Minibinder design against a Croceibacterium PilZ domain-containing protein

The target is a PilZ domain-containing protein from Croceibacterium.

Target sequence: MTLLVIRSNKRFAVRRSVTLRGGPPRRRGGLMIELSVEGCRISNADSNAYTVEQEVTVELDGGEKLPGFVRWAHDGFVGVRFASALRHVELANLLEVSRPPEYRVAVA

Starting minibinder sequence: SKEAERLLRIITERGYHILRIGGFTVAFFYDEDTDRISAEMDNGKRVENYNNLTKKEMLVKLEEILAEARAQ

Modelled complex:
């Protein structure tokens, strides 16, 4: 049942500079603020430049490239659905490098 | 064990954790709404998934993972 899979798609707060690449040759910047296995939410974006279902690639400043599609875009935000859901290990790796240092360490 | 209990605390406090030990990579995710933990383990040969385990169940799994890694 697909509902059980949704529980594993928790959205994590992040803060990672990105570049959105798609259709037009122009590259546009943004700040990734939420990340899950299925997608991400980008703020500080030129949301008027994107349309729903537009093919894009989210390029993180560390060189990671996440192809996907625009789910929605408005008010300076862009929601992206990844073309292939991230594996949980991939998500965990991205979280390690995408959250502020104080969120990375919980050593007892 | 003390190590397994420490890892469980990290997972539940942080909401996620990644453990790399003895050739294993294990990603953990905590669901605070259900108080359950899911994990994905990659040991280089296969990927195993453990979904929606209780804290007690995850503690047992952590002990197994640590023991298997030490046998490497």
């Amino acid at each position: 049942m697909t509902l059980l899979v949704i529980r594993s798609n928790k959205r994590f707060a992040v803060r990672r500079s990105v570049t959105l690449r798609g259709g037009p040759p122009r590259r546009r910047g943004g700040l990734m603020i939420e990340l899950s296995v299925e997608g991400c939410r980008i703020s500080n974006a030129d949301s008027n430049a994107y349309t729903v279902e537009q093919e894009v690639t989210v390029e993180l400043d560390g060189g990671e490239k996440l192809p996907g599609f625009v789910r929605w875009a408005h008010d300076g935000f862009v929601g992206v659905r990844f073309a292939s859901a991230l594996r949980h290990v991939e998500l965990a790796n991205l979280l390690e490098v995408s959250r502020p240092p104080e969120y990375r360490v919980a050593v007892a | 064990s003390k190590e397994a209990e420490r890892l469980l605390r990290i997972i539940t406090e942080r909401g996620y954790h990644i453990l790399r030990i003895g050739g294993f990579t294990v990603a953990f995710f905590y669901d605070e709404d259900t108080d359950r933990i899911s994990a994905e383990m990659d040991n280089g040969k296969r990927v195993e998934n453990y979904n929606n385990l209780t804290k007690k169940e995850m503690l047992v799994k952590l002990e197994e993972i640590l023991a298997e890694a030490r046998a490497q």

All structures and effects on binding described here are computed predictions, not laboratory measurements.

Step 1 changes the binder's E to L at position 32, in a loop, and E to R at position 40, in the third strand. The starting design has no reliable placement on the target, so neither glutamate has a known partner. The pair underperforms in silico and is dropped. The variant's placement is also uncertain, leaving no contacts to explain the result.

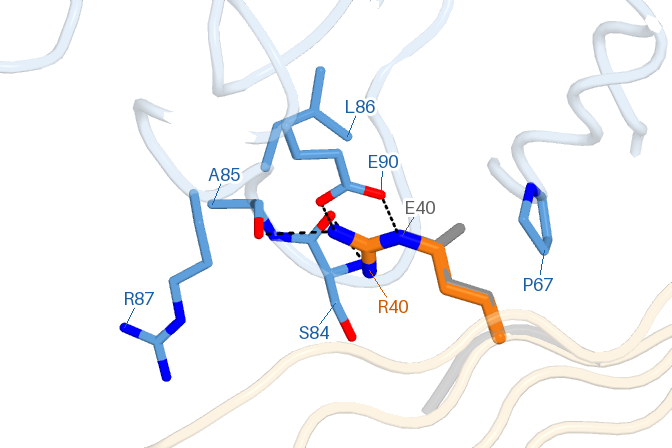
E to R at position 40 near target L86, R87 and E90, with the binders superposed, the old side chain gray, the new one orange and target residues blue. Dashes in these pictures mark polar contacts in a single prediction; the text follows the consensus of the predictions, so the two can differ.

Step 2 replaces G with S at position 15, a loop residue with no established contacts. The calculation disfavors it, and the glycine stays. The binder still finds no dependable pose, so the cause is unclear.

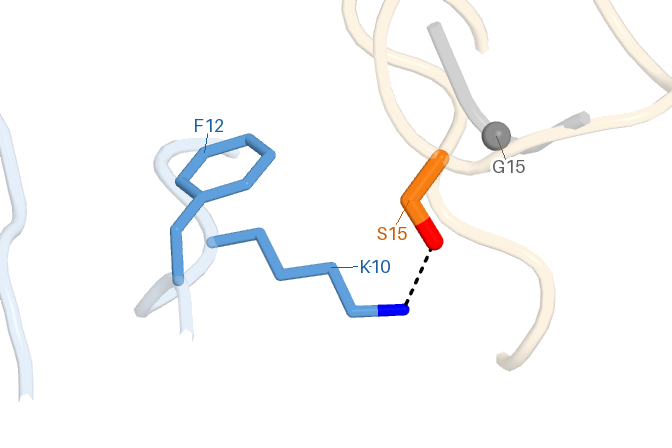
G to S at position 15 near target K10 and F12, with the binders superposed.

Step 3 changes A to H at position 27, in the second strand, again with no known partner. It comes out behind in the prediction and is discarded. No trustworthy interface emerges to show why.

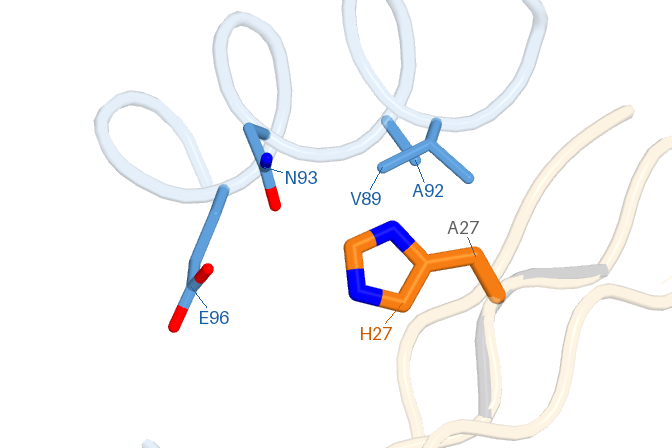
A to H at position 27 near target V89, A92, N93 and E96, with the binders superposed.

Step 4 replaces D with E at position 42, a third-strand residue without defined contacts. This is predicted to stabilize the complex and becomes the working design. The binder now takes a definite pose, with E42 forming a salt bridge to target R87 and resting against V89. The extra methylene probably helps the carboxylate reach the arginine.

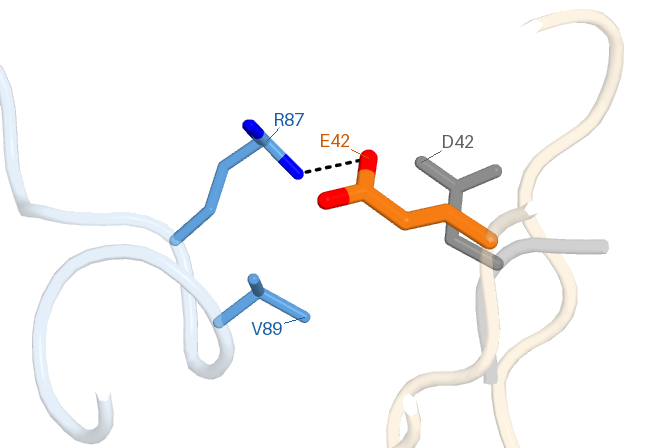
D to E at position 42, with target R87 and V89.

Step 5 combines I to A at position 10, F to I at position 29, D to N at position 35 and N to D at position 49. Of the old residues, only F29, in the second strand, has steady contacts, against target F12, H88, L91 and A92. The set outperforms the working design in silico and is carried forward.

The pose shifts, and I29 trades target A92 for K10, while D49 grazes target R7. The binder's A27 backbone now hydrogen-bonds to H88, D31 meets K10, and N52 bonds to the I6 backbone. Binder R20 loses its bond to N93, and E40 lets go of V89. A smaller hydrophobic residue at 29 may let the sheet settle differently, but no single replacement can be credited.

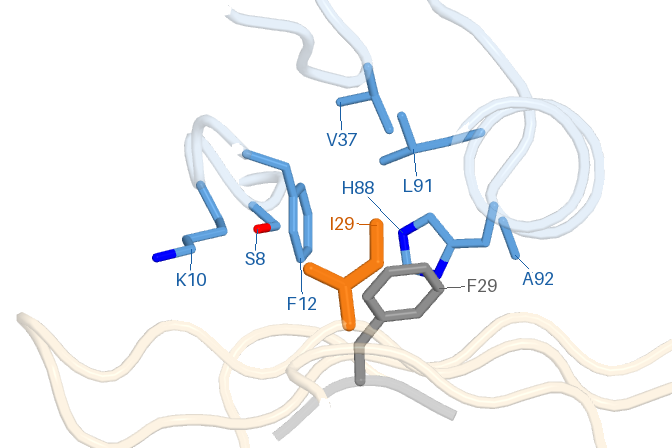
F to I at position 29, with target K10, F12, H88, L91 and A92.

Step 6 changes R to A at position 14 and E to Y at position 42. The loop residue R14 forms a salt bridge with target E96, while E42 by now only brushes V89. The pair is predicted to weaken binding greatly and is not kept. A14 just reaches target F12, Y42 packs against V89, and binder E32 picks up K10. The lost salt bridge or the bulky tyrosine could be responsible.

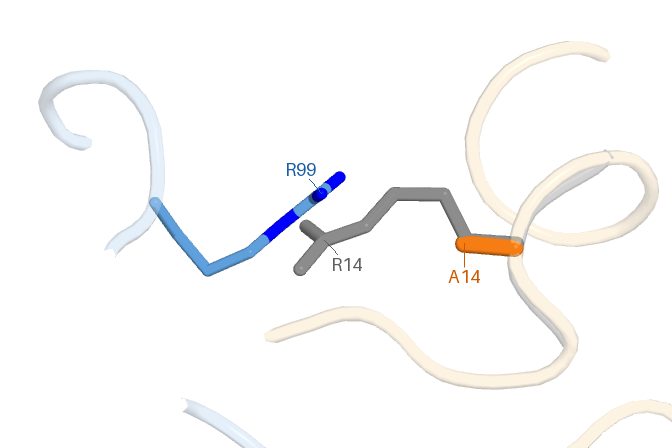
R to A at position 14 near target R99, with the binders superposed.

Step 7 tries G to S at position 15 again, with I to M at position 18, in the first strand. G15 lightly touches target F12, and I18 lies against A92. The calculation favors the pair, and both enter the working design. S15 packs on F12, M18 keeps A92, and binder S38 gains a hydrogen bond to target H88. Serine alone was disfavored in step 2, so either its value depends on the pose or the methionine supplies the gain.

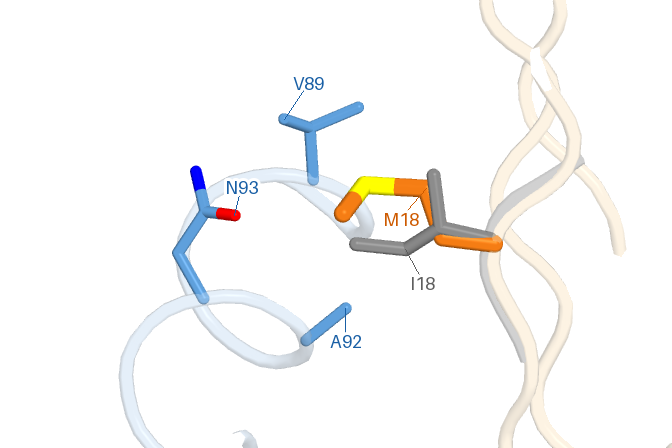
I to M at position 18, with target V89, A92 and N93.

Step 8 replaces S with Y at position 15 and Y with A at position 30. S15 sits against target F12, and Y30, in the second strand, skims K10. The variant falls far behind in the prediction and is set aside. The pose moves, with Y15 against K10 and F12 and A30 still just touching K10. A ring may crowd position 15, or removing one at 30 may undermine the binder's fold.

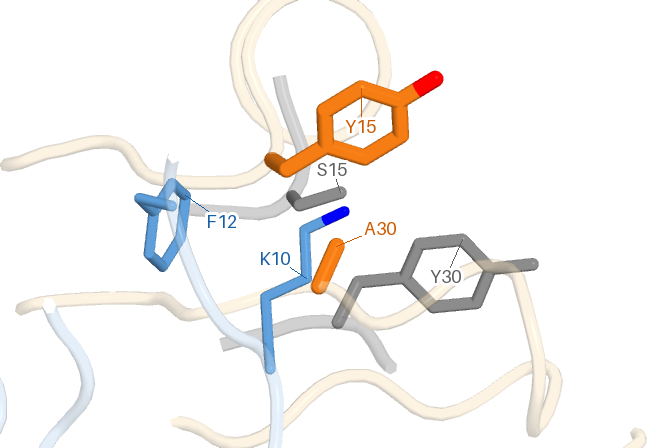
S to Y at position 15 and Y to A at position 30, with target K10 and F12.

Step 9 changes Y to M at position 16, in the first strand. The tyrosine packs against target F12, A92 and L95 and hydrogen-bonds to E96 and the L95 backbone. The replacement is predicted to strengthen binding and is retained.

M16 gives up those bonds but extends its packing to target L91 and V97. A flexible, nonpolar chain probably fits this hydrophobic patch better than a rigid phenol. Binder E3 also engages target Y103 and A106, while the bridge from binder R14 to E96 disappears, as do A27's contact with V89 and I29's with L91. That bridge is evidently dispensable in this setting.

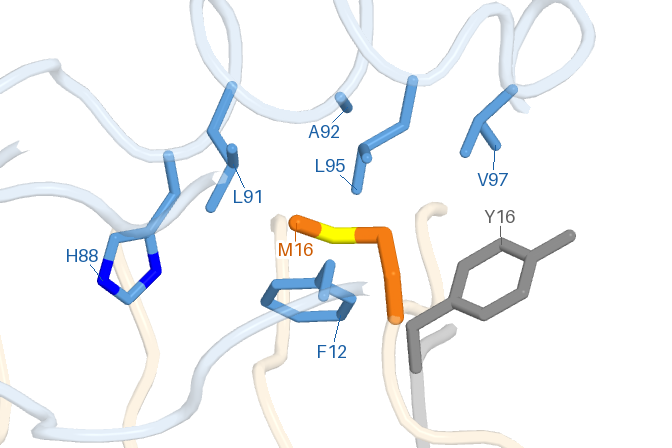
Y to M at position 16, with target F12, L91, A92, L95 and V97.

Step 10 replaces R with S at position 20, further along that strand. R20 packs on target P100 and E102, forms a salt bridge with E102, and pairs its backbone with those of P101 and Y103. The serine variant comes out ahead in the prediction and becomes the working design.

S20 keeps only the backbone bond to Y103. Binder G22 gains a backbone hydrogen bond to target E102 and A27 regains V89, although L66 loses Y103. A short side chain may let the target's C-terminal segment lie more comfortably along the strand.

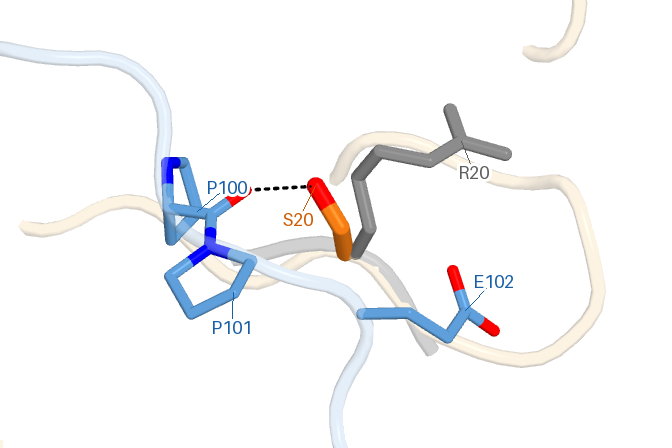
R to S at position 20, with target P100, P101 and E102.

Step 11 changes D to N at position 31, where the second strand touches target K10. Predicted binding is essentially unchanged, and the aspartate stays. N31 keeps that contact and adds a hydrogen bond to target N9. Either the charge matters little here or the new bond offsets its loss.

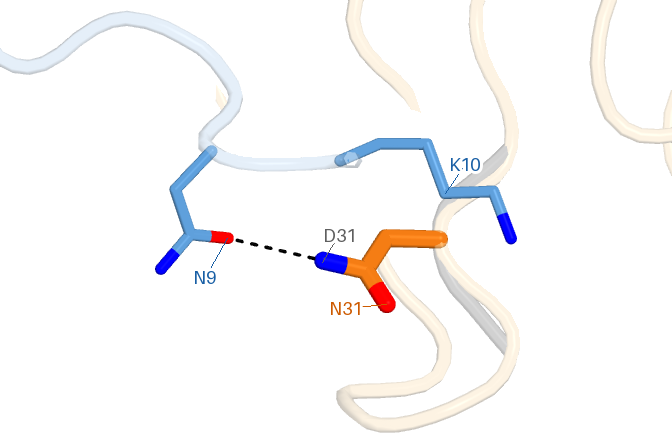
D to N at position 31, with target N9 and K10.

Step 12 tries S to K at position 20, whose only link is the backbone bond to target Y103. Lysine is predicted to destabilize the complex, so serine remains. K20 recovers arginine's packing on P100 and E102 and its backbone bond to P101. Binder M18 gains V89 and L66 gains Y103 and V105, but M18 loses V97, L19 loses Y103 and I21 loses V105. Both long basic residues trail serine, suggesting that bulk or positive charge here disturbs the neighbors' packing.

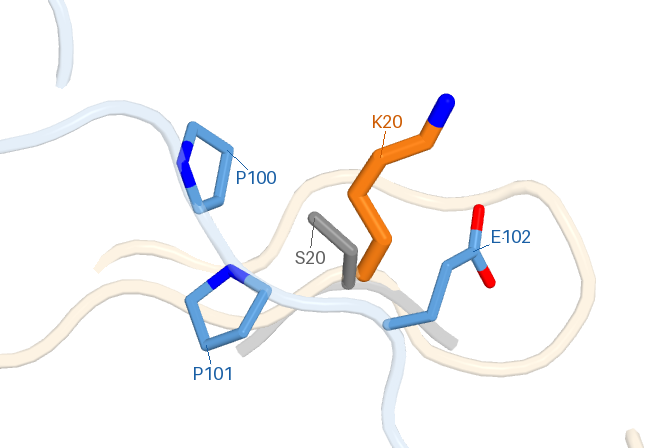
S to K at position 20, with target P100, P101 and E102.

Step 13 combines E to K at position 3, L to I at position 19, T to V at position 25 and E to R at position 40. E3, in the first helix, packs and hydrogen-bonds with target Y103 and A106. L19 rests on Y103, and T25 grazes V89 and R99. E40 lies against R87 and H88, with a salt bridge to the former and a bond to the latter's backbone.

The set underperforms severely in silico and is discarded. No reliable pose remains. The charge reversals are plausible causes, particularly an arginine facing target R87, but neither is tested alone.

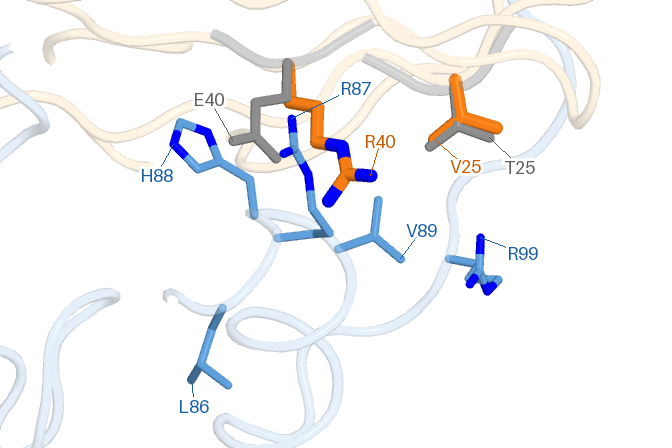
E to R at position 40 and T to V at position 25 near target R87, H88, V89 and R99, with the designs superposed.

Step 14 replaces M with V at position 18, where methionine spans target A92, V97 and P100. Valine is disfavored by the calculation and is not adopted. It reaches only P100, and binder L19, I21 and G22 lose their contacts with Y103, V105 and E102, respectively. The short, branched chain seems unable to bridge the target's helix and the loop beyond it.

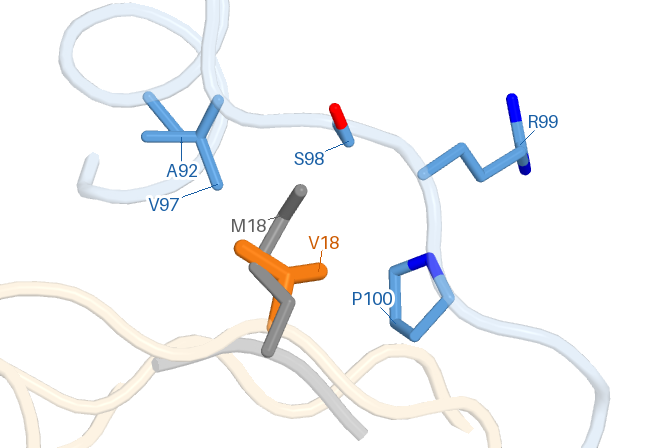
M to V at position 18, with target A92, V97 and P100.

Step 15 changes E to K at position 3, M to E at position 18, E to I at position 32 and N to R at position 51. E3 holds target Y103 and A106, and M18 covers A92, V97 and P100. E32 forms a salt bridge with K10, and the loop residue N51 brushes V5, I6 and R7.

The combination is predicted to destabilize the complex greatly and is dropped. The binder loses its defined placement. A charge on the hydrophobic patch, the loss of both glutamates and an arginine near target R7 could each contribute.

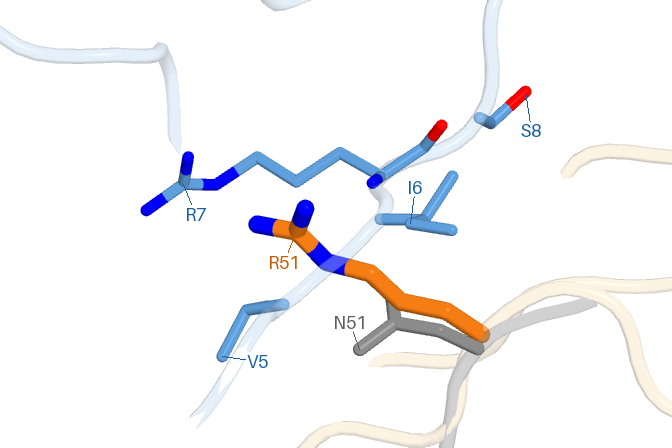
N to R at position 51 near target V5, I6, R7 and S8, with the designs superposed.

Step 16 replaces A with P at position 27 and D with I at position 31. A27 packs on target H88 and V89 and bonds to H88 through its backbone, while D31 touches K10. The pair comes out far behind in the prediction and is not kept. The binder docks differently, with P27 making no lasting contact and I31 against target R11 and A13. Proline lacks an amide hydrogen and fits poorly within strands, making it the likelier cause, though the isoleucine may share responsibility.

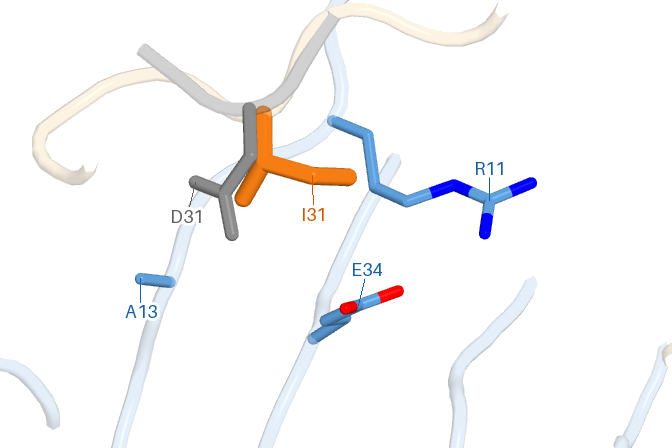
D to I at position 31 near target R11, A13 and E34, with the binders superposed.

Step 17 changes S to Q at position 38, a third-strand residue in only light contact with target S8 and H88. This is predicted to weaken binding greatly, and serine stays. The variant has no dependable pose, so contacts cannot show the cause, but there may be too little room for glutamine.

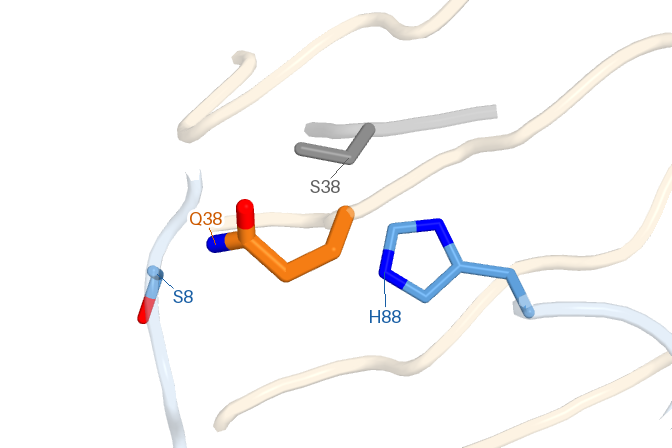
S to Q at position 38, with target S8 and H88.

The best design overall is the one from step 10, which far outperforms the start in silico and has a confidently predicted interface. It carries A10, S15, M16, M18, S20, I29, N35, E42 and D49.

Final sequence: SKEAERLLRAITERSMHMLSIGGFTVAFIYDEDTNRISAEMENGKRVEDYNNLTKKEMLVKLEEILAEARAQ

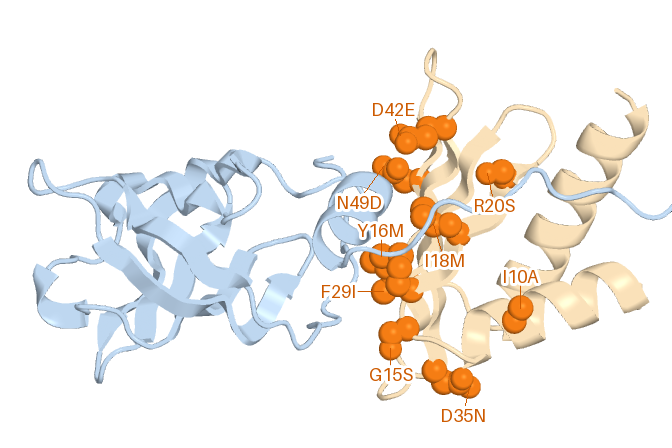
The whole final complex, with the target pale blue, the binder pale orange and side chains that differ from the start as orange spheres.

The predictions favor a binder whose first strand offers flexible hydrophobic side chains, M16 and M18, to the patch formed by target F12, L91, A92, L95, V97 and P100. They favor a small residue at binder position 20, whose backbone pairs with target Y103. Around it, binder L7, L19, I21 and R70 pack on target Y103 or V105, and E3 bonds to Y103 and A106.

Near target H88, the preferred design has small residues at positions 27 and 38 and an aliphatic one at 29. Its E32 and E40 pair with target K10 and R87, although their importance rests on combined replacements. Position 31 accepts aspartate or asparagine.

The calculations argue against long basic residues at 20, valine at 18 and glutamine at 38. Less certainly, they also argue against proline at 27, a charge at 18 and removing the acids at 3, 32 and 40.